Side-chain swaps in an antibody against ribosomal protein L29

The target is 50S ribosomal protein L29 from Caudoviricetes. The antibody Fv meets it on a helical surface that mixes hydrophobic side chains with many basic ones.

Target sequence: MTAKKKPITDPALASWDALNAAVMQMDEKQAQALLKKELAGRKRTMFVKRIHSRINKLRADRERAELEEQIK

Starting Fv: VH: EVQLEESGPELVRPGTSVKISCKASGYTFSNYFLGWVKQRPGHGFEWIGDILSKYGLITNNEKFRGKAILTADTSSSTAYMQLSSLTSEDSAVYFCARLGNDVYAFAYWGQGTSVTVSS VL: DIVLTQAAFSNPVTLGASASISCRSSKSLLTSNGIIFLYWYLQKPGQSPQLLIYQNSNRYSGAPDRFSGSGSGTDFTLRISRVEAEDVGVYYCAQYLQEPITFGGGTKLEIK

Predicted complex (target, then binder):
């Protein structure tokens, strides 16, 4: 191969266990950045799905909080 | 709120194809994995695959490679599954299901589409 | 593939009694961080599956508090305290540890 993809290194992507521990401590922006790293790297389906599921939770929580504030 | 409405029952002949649909409402369709699960008496549930249309990601169970083709139309919030080269083993109820937030499992399910392949 | 094994029928129970439904996995579903990727679904007659328990022991939204999950890395139990008539159906365990995602064969809850 004449071109190599640069490895994307992040301790949270080192293993399934590391990922599951890390995503529970991330905010929405951190989780989105982590998803970009995985998509730019190995694109492992289970990792993508796990990170994306966390992003969806965080977005839903933020949007609900915004709506609840508007109703007050 | 989240609702998945599947197309109606199908009675089809062996060797043909069928395309069933799953129309989603109550959420932003492109932001969630939507999958398909087959249920036959005596065989339980079998995961077929899923799609995340925002990124064009499709995950297939290898058992169904070549049998099932998953697509989506984001503008209509509709997922499709095409089954090809139908045999009696394809007679089943097919569910679409959406991955839940953070629970990492199918949490919202359609009503099921019955497909009957008869000679 | 990870195989999940369930008996086809539970021991029949009287309304108001407790029931237990077992699931055995061919591979440990426990990660080193303590997360267990084992799930429980109920399919009532003529209905779609509904998620009851996620990650072994967490009740999903809408699941009554009389449902509880427990287990080790390969042997899991769904307990139903004070069984009600509406609990009739088939209970499936499922694993989301690895693809392909797989389900148990289902256990039918029977009431005397």
């Amino acid at each position: 191969m004449t071109a190599k993809k640069k490895p994307i290194t992040d301790p949270a992507l080192a293993s399934w266990d590391a990922l599951n521990a890390a995503v529970m401590q991330m905010d929405e922006k951190q989780a989105q950045a982590l998803l970009k790293k995985e998509l730019a790297g190995r694109k492992r389906t289970m990792f993508v799905k796990r990170i994306h599921s966390r992003i969806n939770k965080l977005r839903a929580d933020r949007e609900r909080a915004e709506l609840e504030e508007q109703i007050k | 709120e989240v609702q998945l409405e599947e197309s109606g029952p199908e009675l089809v002949r062996p060797g043909t194809s069928v395309k069933i649909s799953c129309k989603a409402s109550g959420y932003t369709f492109s932001n969630y994995f939507l999958g398909w699960v087959k249920q036959r008496p005596g065989h339980g549930f079998e995961w077929i695959g899923d799609i995340l249309s925002k990124y064009g990601l499709i995950t297939n169970n290898e058992k169904f490679r070549g049998k099932a083709i998953l697509t989506a139309d984001t503008s209509s919030s509709t997922a499709y599954m095409q089954l090809s080269s139908l045999t009696s083993e394809d007679s089943a109820v097919y569910f679409c299901a959406r991955l839940g937030n953070d629970v990492y499992a199918f949490a919202y399910w359609g009503q099921g589409t019955s497909v009957t392949v008869s000679s | 593939d990870i195989v999940l094994t369930q008996a086809a029928f539970s021991n029949p129970v009287t309304l108001g009694a407790s029931a237990s439904i077992s699931c055995r996995s061919s591979k440990s579903l426990l990660t080193s961080n303590g997360i267990i990727f084992l799930y429980w679904y109920l399919q009532k007659p003529g209905q779609s599956p509904q998620l009851l328990i996620y990650q072994n022991s967490n009740r999903y939204s809408g699941a009554p508090d009389r449902f509880s999950g427990s287990g080790s890395g390969t042997d899991f139990t769904l307990r139903i305290s004070r069984v009600e008539a509406e609990d009739v159906g088939v209970y499936y365990c499922a694993q989301y540890l690895q693809e392909p995602i797989t389900f148990g064969g289902g256990t039918k809850l029977e009431i005397k």

Nothing here rests on measurement: every structure and outcome is predicted. Numbering runs sequentially along each chain. Antibody residues are labelled heavy or light, and unlabelled residues belong to the target. Each variant is built on and compared with the incumbent, the best design so far.

Heavy Y32T + heavy Y55S renders the antibody less potent in predicted binding. In the starting design, heavy Y32 rests on N56 and heavy Y55 on L35 and L39. The variant cannot be placed reliably on the target. Smaller side chains may leave these surfaces uncovered, although neither swap can be blamed alone.

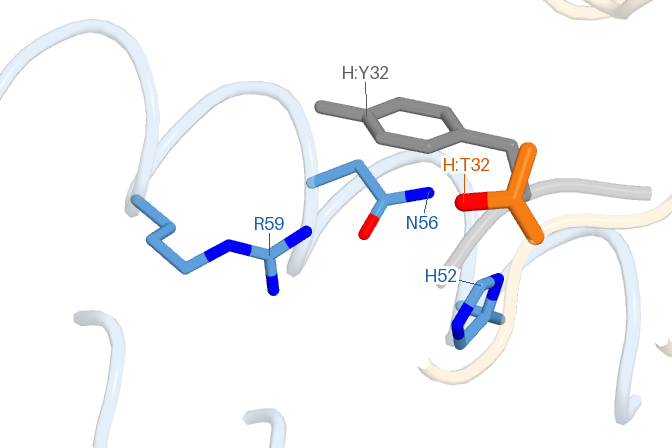
Heavy Y32T near H52, N56 and R59, with the variant overlaid on the earlier pose (old side chain gray, new orange, target residues blue). Dashes in these pictures mark polar contacts in a single prediction; the description keeps to bonds found in a majority of the models.

Modelled binding falls after heavy D102I + light I35H. Heavy D102 forms salt bridges with R50 and R54 and hydrogen bonds with S53, while light I35 lies against N20. The variant's binding geometry is uncertain, but isoleucine cannot pair with arginine as aspartate does, which plausibly contributes.

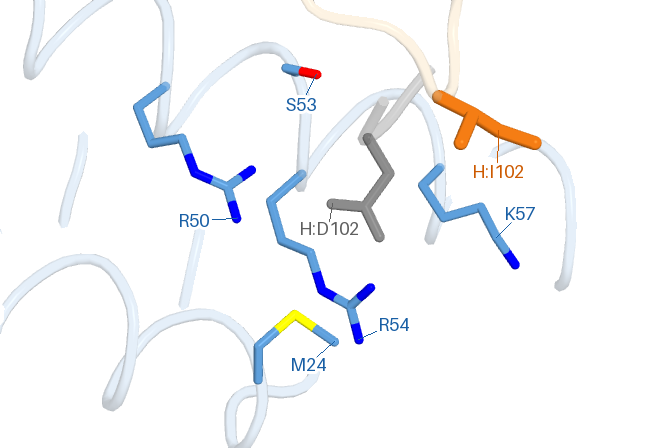
Heavy D102I near R50, S53, R54 and K57.

The light L97F variant shows improved predicted binding and becomes the incumbent. In CDR-L3, the leucine only grazes W16 and M46, whereas phenylalanine packs against W16. Fuller contact with the tryptophan is the likely benefit.

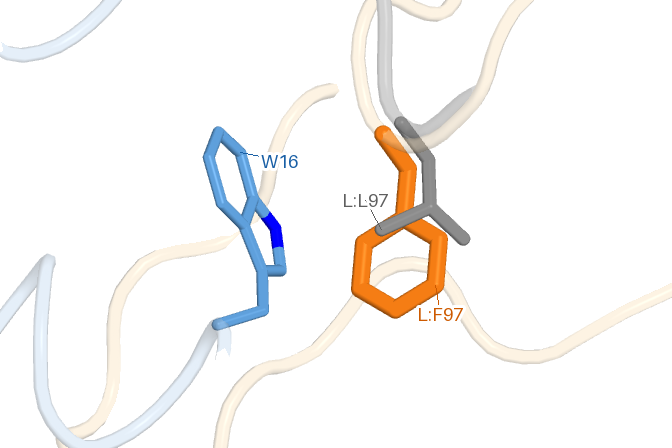
Light L97F beside W16.

Heavy Y104M + light Q98E makes the antibody a stronger binder in the model, and both swaps are kept. The CDR-H3 tyrosine contacts W16, K49 and R50; methionine retains these and adds M46, perhaps because it is more flexible. Light position 98 only brushes M46 before and after. Elsewhere, heavy F33 reaches V48, light F37 reaches R50, and the heavy G100 backbone bonds to S53. The credit cannot be divided between the swaps.

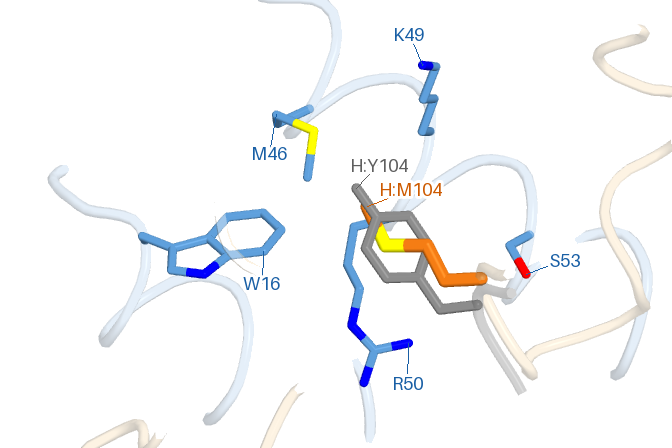
Heavy Y104M among W16, M46, K49, R50 and S53.

Predicted binding is essentially unchanged after light F97M, so phenylalanine stays. Both side chains lie against W16, suggesting that this contact does not require an aromatic ring.

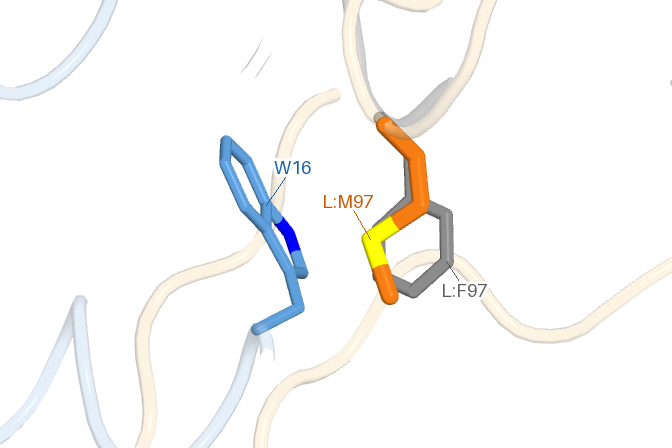
Light F97M beside W16.

The heavy T59L + heavy N101K variant shows greatly reduced computed binding. The leucine keeps the threonine's contact with T45 and adds K49. The lysine gives up the asparagine's packing on N56 and K57, settling against A60 and close to R64. Heavy N31 gains R59, but heavy G100, light S32 and light N33 lose interactions with S53, D17 and N20, respectively. Repulsion between the lysine and R64 is a plausible cause, though untested alone.

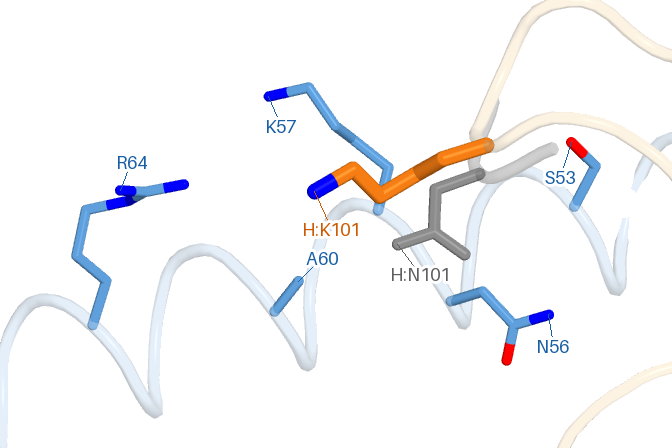
Heavy N101K near S53, N56, K57, A60 and R64.

Heavy F33N + heavy L99D raises predicted binding, and the pair is carried forward. Heavy F33 covers V48 and K49, while its replacement touches only K49. Heavy L99 also packs on K49, but the aspartate has no persistent partner. Meanwhile, heavy Y55 gains packing and a hydrogen bond with H52, and heavy L57 meets T45. The benefit may come from this settling of CDR-H2, or from added negative charge near a basic surface.

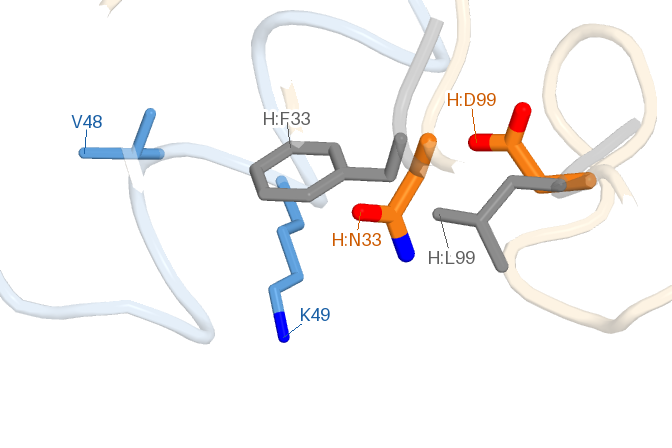
Heavy F33N + heavy L99D near V48 and K49.

Modelled binding drops sharply after heavy D50N + light S32D. In the incumbent, heavy D50 forms a salt bridge with K49, and light S32 contacts D17 and bonds to it through the backbone. No dependable complex emerges for the variant. One swap neutralises a partner of K49 and the other puts an acid beside an acid, so either could be responsible.

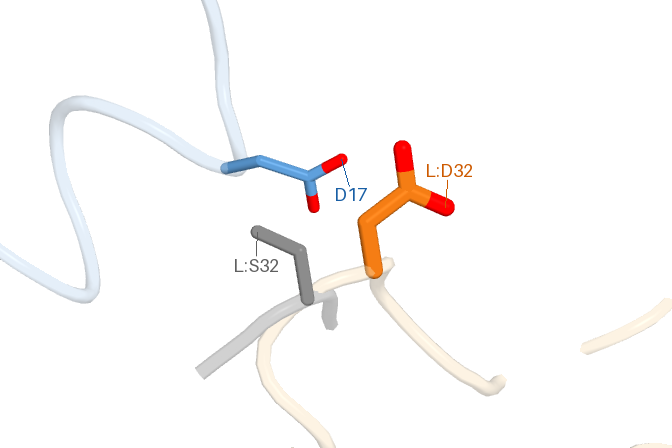
Light S32D beside D17.

The heavy Y32H variant shows about the same predicted binding and is not adopted. Histidine lies on N56 as tyrosine does, so either ring appears adequate, even though the backbone bond from heavy G100 to S53 disappears.

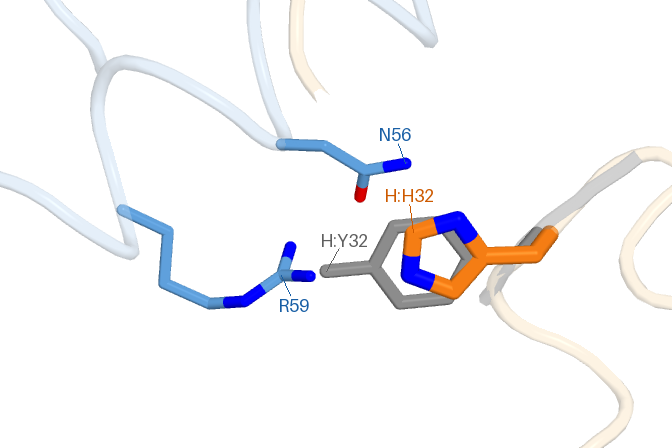
Heavy Y32H near N56 and R59.

Heavy Y55F + heavy V103T strengthens computed binding, giving a new incumbent. Phenylalanine keeps the tyrosine's packing on L35, L39 and H52 but loses the hydrogen bond to H52. Heavy V103 scarcely reaches S53, whereas the threonine bonds to it through its backbone. A more hydrophobic ring may suit the two leucines, or CDR-H3 may sit better; the pair does not distinguish these explanations.

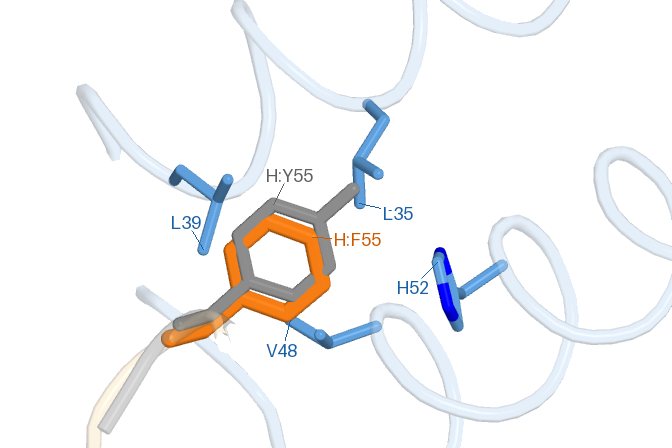
Heavy Y55F among L35, L39, V48 and H52.

Predicted binding declines after light E99I. The glutamate forms a salt bridge with K49, hydrogen-bonds to T45 and packs against M46. Isoleucine preserves only the M46 contact, and heavy T59 also leaves T45. The polar interactions therefore appear to be what makes glutamate valuable here.

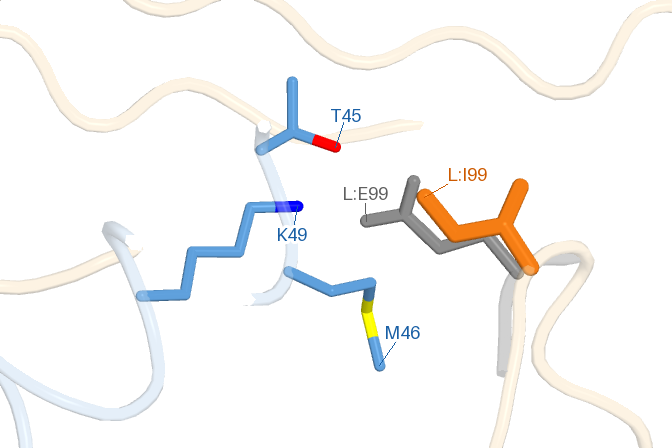
Light E99I near T45, M46 and K49.

The heavy D50Y + light Y96A variant shows reduced modelled binding. The new tyrosine touches K49 but cannot replace the salt bridge, and light position 96 remains marginal to W16 and M46. CDR-H2 contacts also shift: heavy L52 trades H52 for V48 and K49, while heavy L57 and heavy T59 lose K49. The missing charge pair is the likeliest explanation, though the alanine may contribute.

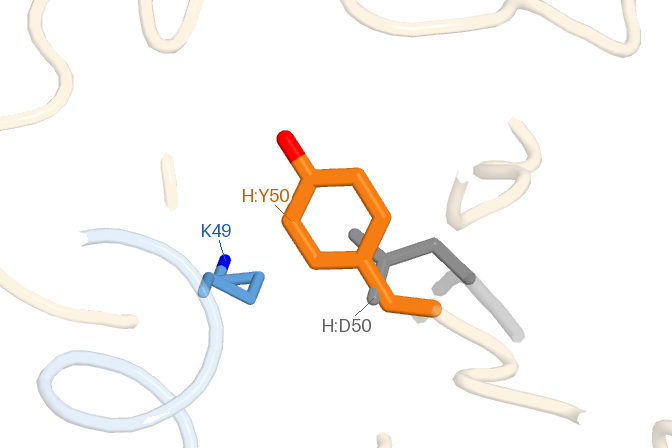
Heavy D50Y beside K49.

Heavy L57F renders the antibody a weaker binder in the prediction. Leucine sits against T45, V48 and K49; phenylalanine keeps the first two but exchanges K49 for K43. Heavy N33 loses K49 too, and new contacts from heavy T59 to K49 and heavy M104 to W16 do not compensate. The ring may be too bulky for this spot.

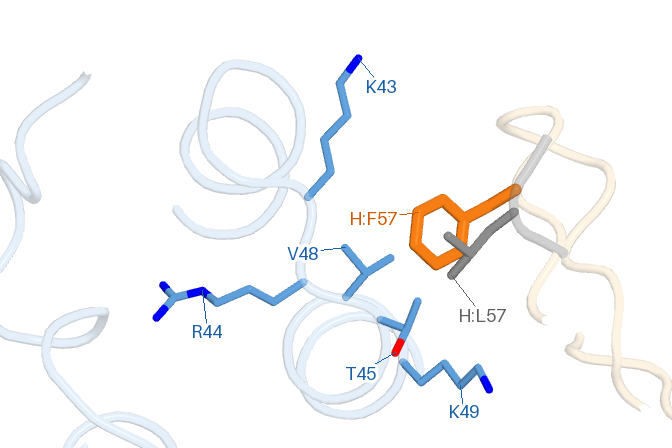
Heavy L57F near K43, T45, V48 and K49.

Computed binding holds roughly level after heavy M104T + light F97N, and the incumbent stands. Threonine abandons the methionine's packing on M46, K49 and R50 for a backbone bond to S53, while asparagine hydrogen-bonds to W16 in place of packing. Heavy D102 adds a backbone bond to R50, and light S32 and light N33 lose interactions with D17 and N20. The new hydrogen bonds may offset these losses.

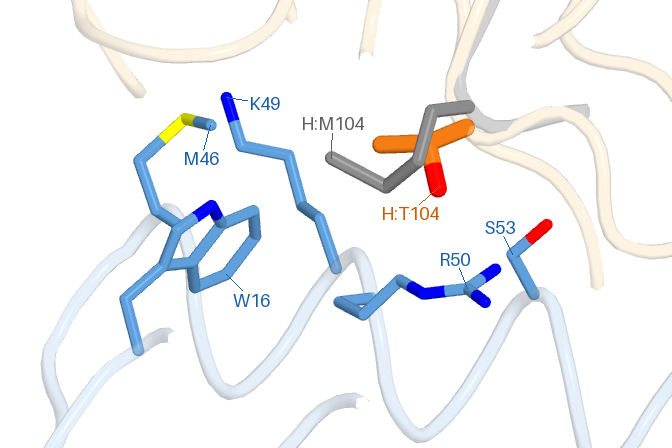
Heavy M104T among W16, M46, K49, R50 and S53.

The heavy F55Y + light F37H variant shows lower predicted binding. The restored tyrosine covers L35, L39 and H52 just as phenylalanine does. Light F37 packs on W16, N20 and R50; histidine keeps W16 and hydrogen-bonds to N20 but loses R50, and light N33 stops packing on N20. Both swaps make a ring more polar, and either may be costly.

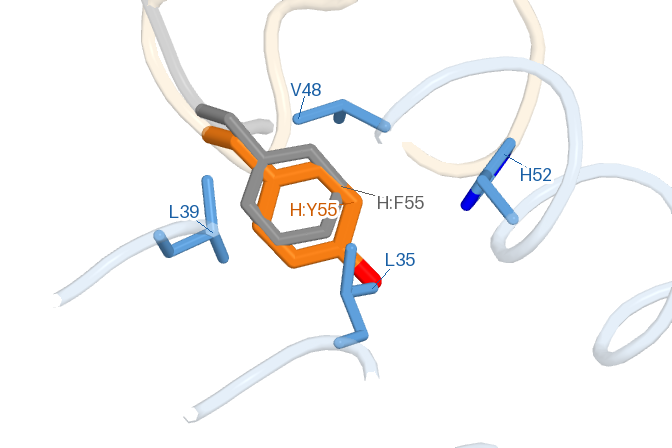
Heavy F55Y among L35, L39, V48 and H52.

Heavy N31Y + heavy K54Y weakens modelled binding. Heavy Y31 retains the asparagine's backbone bonds to H52 and N56 and adds contact with R59. Heavy K54 only skims H52, and its replacement has no stable partner. Heavy N33 loses K49, but these small changes do not clearly explain the decline.

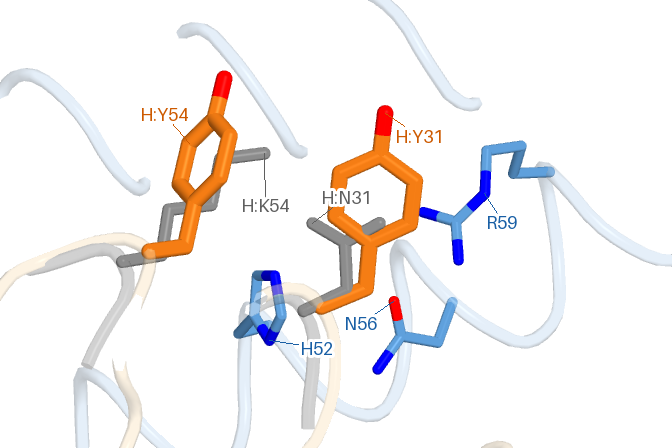
Heavy N31Y + heavy K54Y near H52, N56 and R59.

The best design overall carries heavy F33N + Y55F + L99D + V103T + Y104M and light L97F + Q98E. It is predicted to bind far better than the starting Fv, with a confidently modelled interface.

Final Fv: VH: EVQLEESGPELVRPGTSVKISCKASGYTFSNYNLGWVKQRPGHGFEWIGDILSKFGLITNNEKFRGKAILTADTSSSTAYMQLSSLTSEDSAVYFCARDGNDTMAFAYWGQGTSVTVSS VL: DIVLTQAAFSNPVTLGASASISCRSSKSLLTSNGIIFLYWYLQKPGQSPQLLIYQNSNRYSGAPDRFSGSGSGTDFTLRISRVEAEDVGVYYCAQYFEEPITFGGGTKLEIK

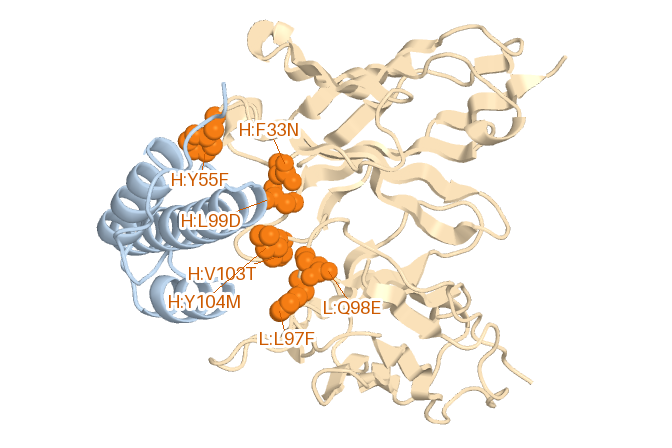
The final complex, with the target pale blue, the antibody pale orange and side chains that differ from the start as orange spheres.

The predictions favor acids facing the target's basic helix: heavy D50 and light E99 at K49, and heavy D102 at R50 and R54. Only the light E99 case rests on a single swap. Around these, backbone hydrogen bonds tie CDR-H3 to S53 and heavy N31 to H52 and N56. The favored packing comes from phenylalanine at heavy 55 over L35 and L39, leucine at heavy 57, and tyrosine or histidine at heavy 32. W16 is well served by light F37 and by phenylalanine or methionine at light 97, while methionine at heavy 104 covers M46, K49 and R50; a threonine at heavy 104 paired with asparagine at light 97 does about as well. The models argue against removing the acids or placing a bulky ring at heavy 57 and, on evidence from paired swaps, against a positive charge at heavy 101 or a negative one at light 32.